The site on this LuxR C-terminal-related transcriptional regulator posed a problem of mixed chemistry. Hydrophobic helical side chains lay among acids, lysines and a serine-rich loop, so a binder had to cover a greasy surface while accommodating the polar groups around it.

Target sequence: MIIISTDSFLKKGIEELYQGFKAKDLIIFDICGRLYFLDRKMIKTGPVYRNYLHFNHFSIKKSSCLSSLKRVIKGKQWKSAYHQRIKITEREQEVIKLMAQGYNQRKISIILNLGEKAISYYKINALRKKKVKGMPFMILAMNEWDEMMATLKKNHHDMEF

Starting minibinder, 63 residues: SSSSDSEAESERKERIAKRYMRLYIKDYSEAKKNGAPDSVLREIQSSYNFFLNVYREEKRKRQ

Structure prediction before any mutation:
């Protein structure tokens, strides 16, 4: 089990709680109050986990986690291909990426040749699919995901990315 | 099924969770005193609540 977090207390606490628990294919990212569960094997089969926007990743809120982390890990829900059924569409990704670069809706409308109502529609759909409340969280999660993937590559050279 | 290993493991997890709860209480108080943004305070609180939920679950198992 590999835990990537900027919070050393959280990382150490989880390691102590699950001392000796062996889940060598499990990777956990701690991002913006949520724990994201990645299957190392799925990273090898494509870029699916490398892009925060591409799929609805399995995650739990730290503040509302009522089950032990051991039960979540043993439940194997995080290994299921079913978590990859809900995709952020290409249009939704284009809109989100331009908003993350600081473009307002009018400028995005010109770049993508879309009405502003359509841009709002794609934004709202992406936020709903990712289960996030707003663009500030979405942008932060996108950046944190990329940083944590980079940390994973740097510290675990035996993995294919 | 009840076993001594299960109870010892539950007591161990309770102790660990309680220790990290105390660390986050201190961390929250210091951050608030230093004028940390609400986003920092919320993140500390989220991590505190994670260990609080572990503590409550392990304590409940032994009642």
């Amino acid at each position: 089990m590999i835990i990537i977090s900027t919070d050393s207390f959280l990382k150490k606490g989880i390691e102590e709680l699950y001392q000796g628990f062996k889940a060598k294919d499990l990777i956990i990212f701690d991002i913006c109050g949520r724990l994201y569960f990645l299957d190392r094997k799925m990273i090898k089969t494509g870029p699916v986990y490398r892009n925060y926007l591409h799929f609805n990743h399995f995650s739990i809120k730290k503040s509302s986690c009522l089950s032990s982390l051991k039960r979540v890990i043993k439940g194997k829900q995080w290994k299921s291909a079913y978590h990859q059924r809900i995709k952020i569409t290409e249009r939704e990704q284009e809109v989100i990426k331009l908003m993350a670069q600081g473009y307002n809706q009018r400028k995005i409308s010109i770049i993508l040749n879309l009405g502003e109502k359509a841009i709002s529609y794609y934004k709202i759909n992406a936020l709903r699919k990712k289960k996030v409340k707003g663009m500030p969280f979405m942008i932060l999660a996108m950046n944190e995901w990329d940083e944590m993937m980079a940390t994973l590559k740097k510290n675990h050279h035996d993995m294919e990315f | 099924s009840s076993s001594s290993d299960s109870e010892a493991e539950s007591e161990r997890k309770e102790r660990i969770a309680k220790r990290y709860m105390r660390l986050y209480i201190k961390d929250y108080s210091e951050a608030k005193k230093n004028g940390a943004p609400d986003s920092v305070l919320r993140e500390i609180q989220s991590s505190y609540n994670f260990f609080l939920n572990v503590y409550r679950e392990e304590k409940r198992k032994r009642q």

All structures and outcomes were computed rather than measured, with each mutant assessed by scoring the interface of its modelled complex. The starting design, which met the target with two helices, served as the first running best.

Round 1 introduced E9P, L23F and S46G. On binder helix 1, E9 had grazed target L17 and L23 had rested on target F9; on helix 2, S46 had lain against target K62. The result was a large predicted loss. The binder shifted, F23 met target G102, and P9 and G46 made no lasting contact. The bulkier ring may have fitted poorly beside F9, or proline and glycine may have weakened the helices.

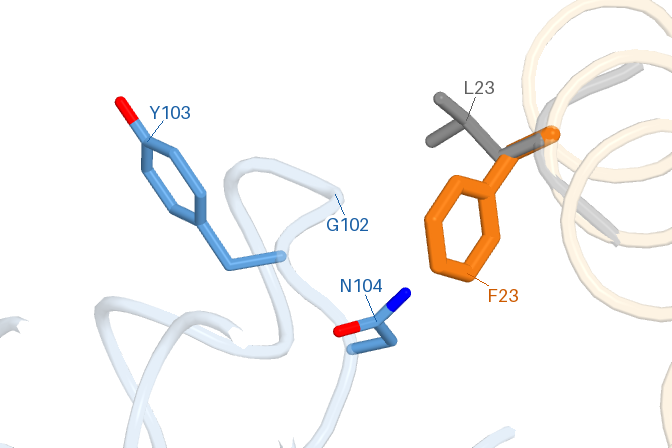
L23F near target G102, Y103 and N104, with the old binder laid onto the new pose, the old side chain gray, the new one orange and target residues blue. Throughout, dashed lines are the polar contacts of just the one model drawn; only those that persist from model to model count as bonds in the text.

Round 2 tried S46T, N49M and F51Y. S46 and N49 had touched target K62 and S63, respectively, while F51 had covered target L10, G13 and L17. The mutant was far inferior by the score and could not be placed reliably. One possible cause was the cost of burying a tyrosine hydroxyl against a nonpolar patch.

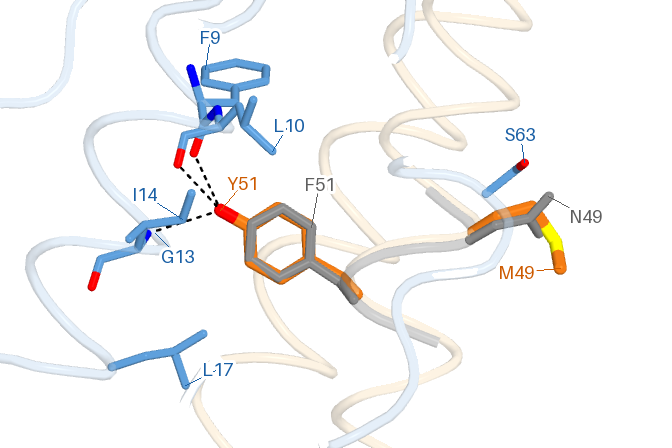
F51Y and N49M with target F9, L10, G13, I14, L17 and S63.

Round 3 combined E9P, R12K and K13L. E9 had brushed target L17, R12 had hydrogen-bonded to the backbone of target E16 and L17, and K13 had leaned on L17 near the like-charged target K70. The design was about equal by the score, and the running best stayed. K12 lost the backbone bonds, L13 kept the contact with L17, and binder K61 now approached K70. Either these positions were tolerant or their effects cancelled, and E9P alone seemed an unlikely cause of the loss in round 1.

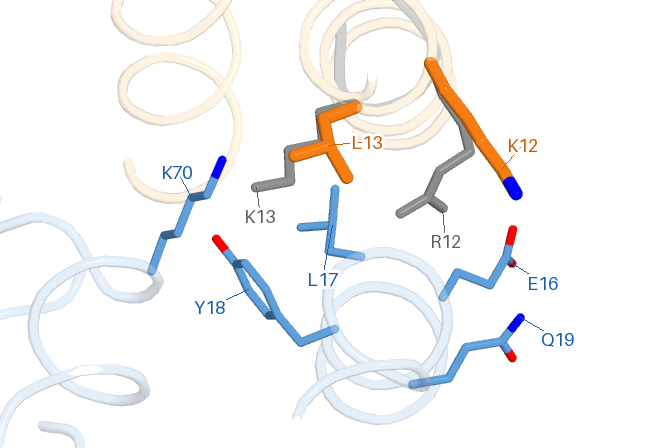
K13L and R12K with target E16, L17 and K70.

Round 4 made R12V, K13R and Y24F. R12 and K13 had both engaged target L17, while Y24 had touched target D7 and F9 and hydrogen-bonded to D7 and the L10 backbone. These mutations were predicted to destabilize the complex greatly, and no dependable pose emerged. Phenylalanine lacks the hydroxyl needed for those bonds, making Y24F a plausible, though unisolated, cause.

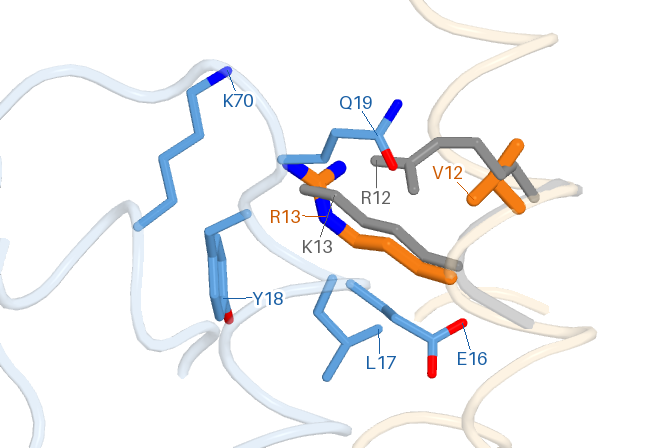
K13R and R12V near target E16, L17 and K70, with the variant laid onto the earlier pose.

Round 5 brought S46D, S47N and E57Y. S46 had contacted target K62, S47 had hydrogen-bonded to target D7 and K62, and E57 had skimmed target L66 and R71. This design was superior by the score and became the running best, carrying all three mutations forward. N47 kept both hydrogen-bond partners, while D46 lightly touched target G33, K62 and S63, and Y57 grazed L66. The amide may have bridged its partners more comfortably, but the contacts did not clearly explain the gain.

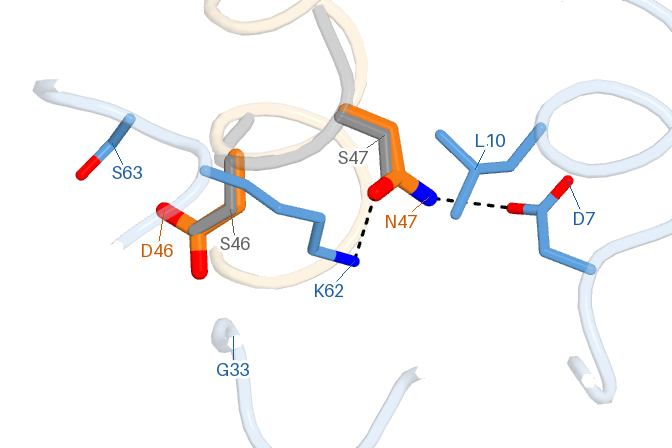
S47N and S46D with target D7, G33, K62 and S63.

Round 6 tested Y24L, D46R, N49Y and Y57H. Y24 had bonded to target D7 and L10, N49 had rested on target S63, and D46 and Y57 had made only glancing contacts. A large predicted loss followed, with the binder's position uncertain. As in round 4, removing the Y24 hydroxyl may have mattered, and an arginine near target K62 could have added repulsion.

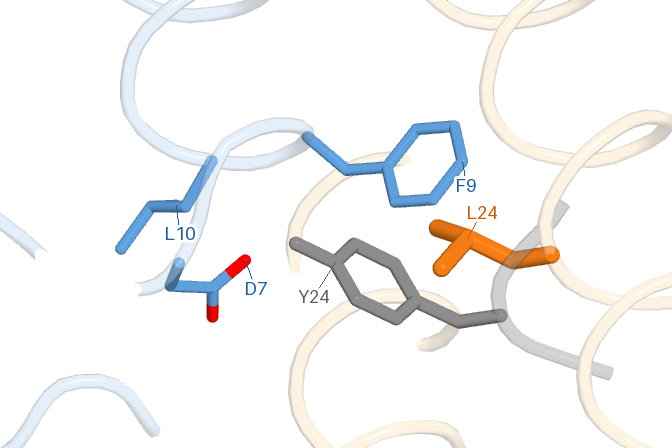
Y24L with target D7, F9 and L10.

Round 7 introduced R12Y, F51Y, N53Q and Y57F. R12 had bonded to the target E16 backbone, F51 had covered target L10, G13 and L17, and N53 and Y57 had brushed the loop around target L66. By the score, the mutant was far inferior. Y12 merely grazed E16, although Q53 and F57 settled against the loop. Y51 kept its packing and added hydrogen bonds to the target helix backbone. That backbone was probably already satisfied within its helix, so the new bonds may not have repaid the cost of burying a hydroxyl.

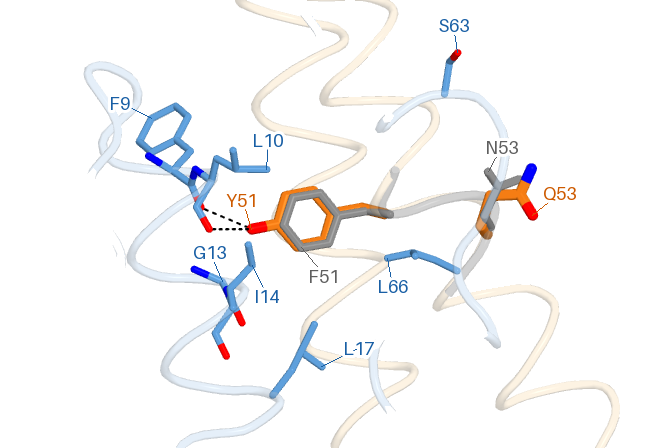
F51Y and N53Q with target L10, G13, I14, L17 and L66.

Round 8 comprised E43D, N47S and Y57D. E43 had lacked a steady partner, N47 had bridged target D7 and K62, and Y57 had grazed target L66. The set was predicted to destabilize the complex. S47 kept the bridge, and neither aspartate made lasting contact, leaving the cause unclear. Together with round 5, this suggested some value in N47, Y57 or both.

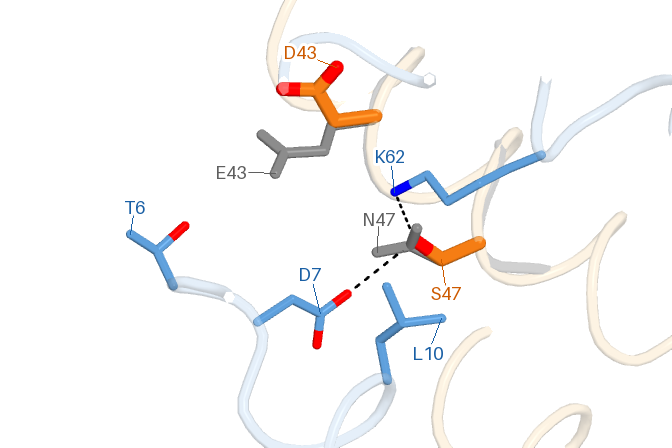
N47S and E43D with target T6, D7, L10 and K62.

Round 9 applied R12K, I16E, R19K and Y57D. Target E16 had received a backbone hydrogen bond from R12 and a salt bridge from R19; binder I16 had lain against E16 and target L17, and Y57 beside target L66. The predicted loss was large. K19 preserved the salt bridge, but K12 disengaged, D57 only skimmed target S68, and binder Y20 lost contact with target K12. The new glutamate sat near target E16, so trading hydrophobic packing for repulsion was a likely contributor.

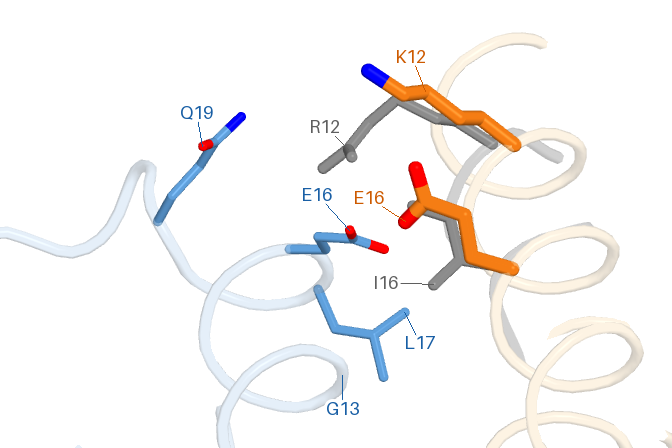
I16E and R12K with target G13, E16, L17 and Q19.

Round 10 tried R12N, D46Y and F50Q. R12 had bonded to the target E16 backbone, D46 had brushed the loop at target K62, and F50 had nestled among target L10, I14, K62 and L69. The variant proved far inferior by the score and had no reliable placement. A polar glutamine was probably a poor substitute for a ring in that largely hydrophobic cluster.

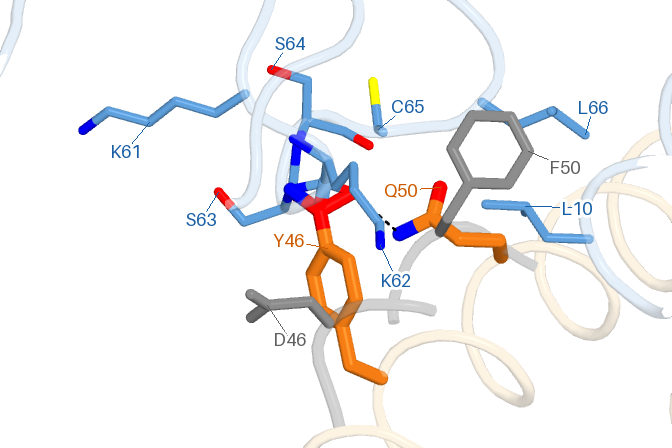
F50Q and D46Y with target L10 and the stretch from K61 to L66.

Round 11 combined K13Y, Y20Q and N53S. K13 had touched target L17, and N53 had skimmed the target loop. Y20 had spread over target F9, K12, G13 and E16, hydrogen-bonding to E16. Strong destabilization was predicted, and the pose was unresolved. Glycine leaves room for a flat ring on a helix surface, and glutamine may have failed to fill that space over G13.

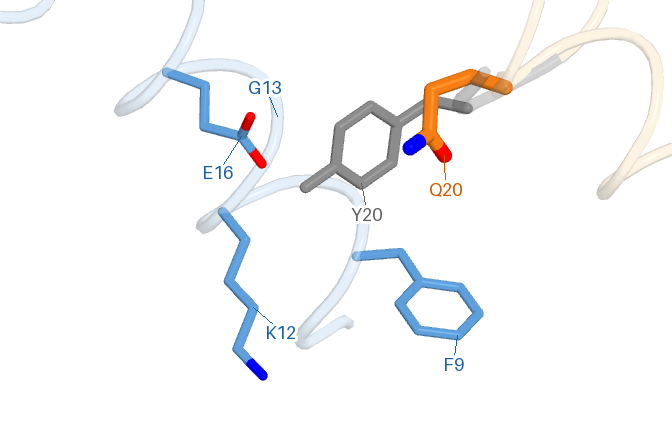
Y20Q near target F9, K12, G13 and E16, with the variant laid onto the earlier pose.

Round 12 made R19K, D27K, N49S and K61L. R19 had paired with target E16, D27 had grazed target F9, N49 had touched target S63, and K61 had lacked a steady contact. The outcome was a predicted gain, and all four mutations entered the running best. K19 and S49 kept their predecessors' contacts, and L61 remained unengaged. K27 formed a salt bridge with target D7 and lay against F9. Reversing the charge near D7 was the likeliest explanation, although no variant isolated it.

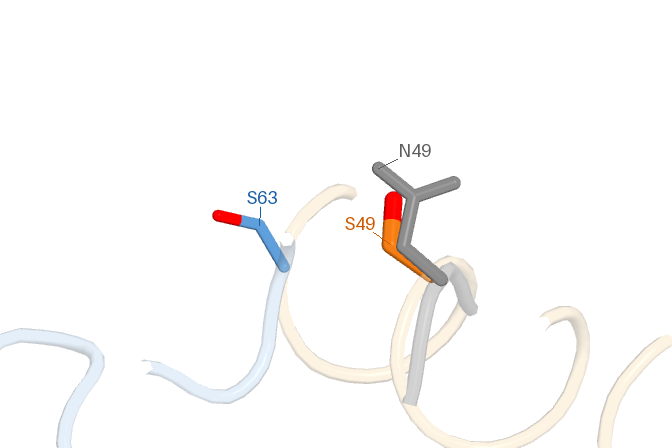
N49S with target S63.

Round 13 introduced L23I, K27Y and N47L. L23 and K27 had both touched target F9, K27 had paired with target D7, and N47 had linked D7 to target K62. The mutations were predicted to destabilize the complex severely, leaving no trustworthy pose. Tyrosine carries no positive charge and a leucine side chain cannot hydrogen-bond, so D7 had probably lost useful partners.

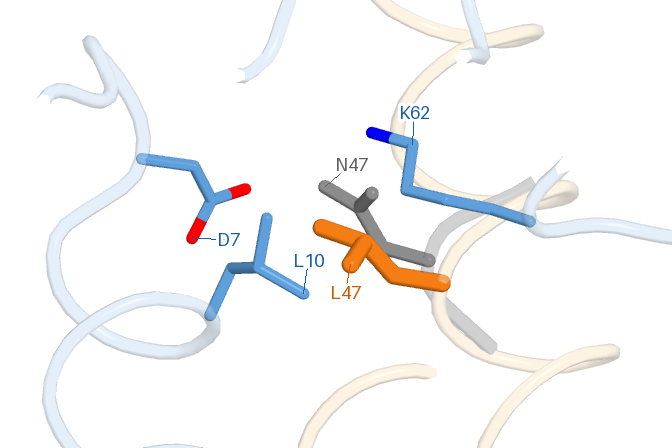
N47L near target D7, L10 and K62, with the variant laid onto the earlier pose.

Round 14 tested I16Q, Y20H and N47F. I16 had rested on target E16 and L17, Y20 had covered the surface around target G13, and N47 had bonded to target D7 and K62. This design was far inferior by the score, and its binding mode was uncertain. It plausibly suffered both from poorer packing on helix 1 and from a nonpolar ring between two charges.

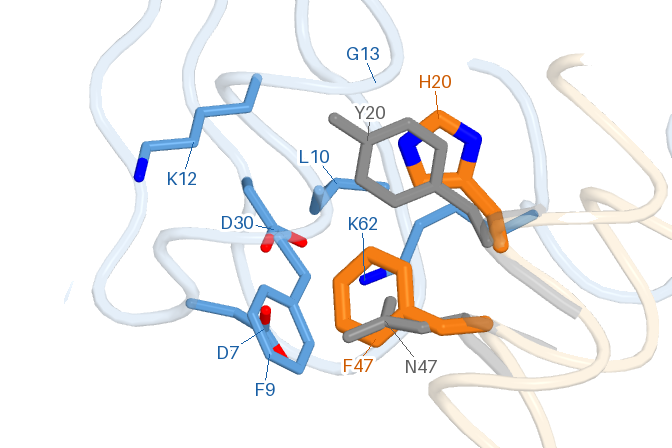
Y20H and N47F near target D7, F9, G13 and K62, with the variant laid onto the earlier pose.

Round 15 brought K27R, E43M and F51G. K27 had engaged target D7 and F9, E43 had sat near the like-charged target D30, and F51 had covered target L10, G13 and L17. A large predicted loss resulted, without a credible pose. Since arginine kept the positive charge and methionine removed a possible repulsion, suspicion fell on glycine, which deleted the ring and could have loosened the helix.

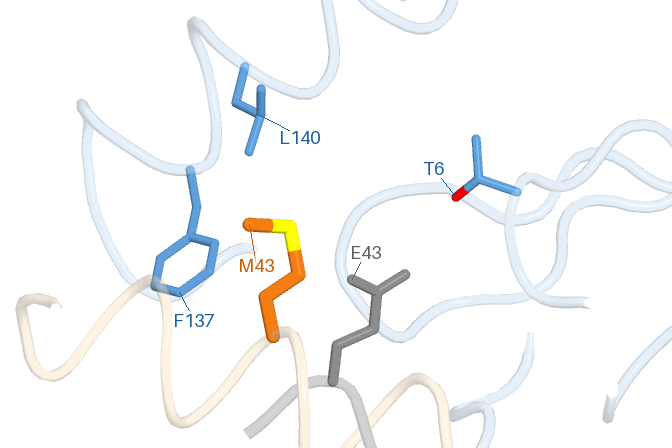
E43M with target T6, F137 and L140.

Round 16 combined N47F, F50S and Y57D. N47 had bridged target D7 and K62, F50 had contacted target I14, L35 and K62, and Y57 had rested on target S68. The complex was predicted to be greatly destabilized, and the binder could not be positioned with confidence. Putting a ring at a polar position and a small polar group at a hydrophobic one probably mismatched both.

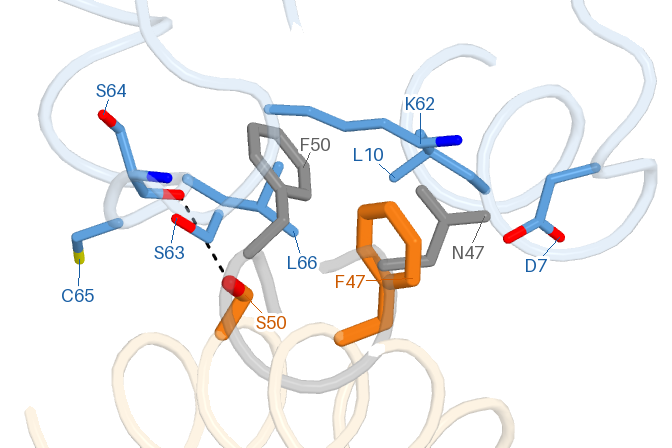
F50S and N47F near target D7, L10, K62 and S63, with the variant laid onto the earlier pose.

The overall best was the design from round 12, which carried R19K, D27K, S46D, S47N, N49S, E57Y and K61L. It was superior to the start by the score, and its interface was confidently predicted.

Final sequence: SSSSDSEAESERKERIAKKYMRLYIKKYSEAKKNGAPDSVLREIQDNYSFFLNVYRYEKRLRQ

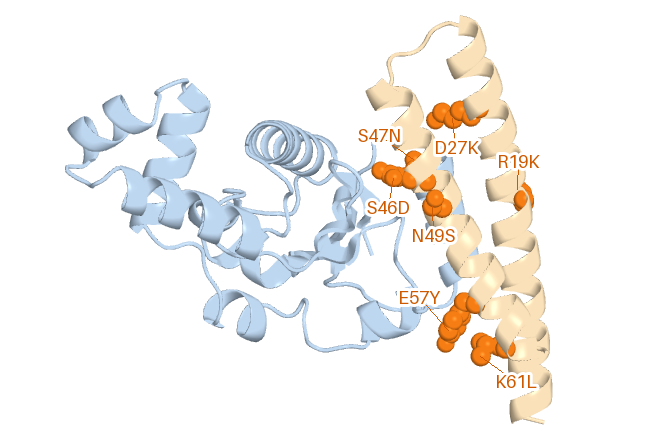
The whole final complex, with the target pale blue, the binder pale orange and side chains that differ from the start as orange spheres.

The predictions favored a binder with a hydrophobic center: Y20 and F51 over target G13, F50 against target I14 and L35, I16 and V54 on target L17, and L23 on target F9. Around it, they favored matched polar groups, namely the Y24 hydroxyl and a positive residue at 27 for target D7, a small hydrogen-bonding residue such as N47 between D7 and target K62, and lysine or arginine at 19 for target E16. Binder positions 9, 12 and 13 appeared to tolerate some change.

Because mutations always came in groups, each preference remained an inference. With that limit, the predictions disfavored designs that replaced the rings at binder positions 20, 50 or 51 with smaller groups, added a hydroxyl at 51, removed the one at 24, placed an acid at 16 or made 47 hydrophobic.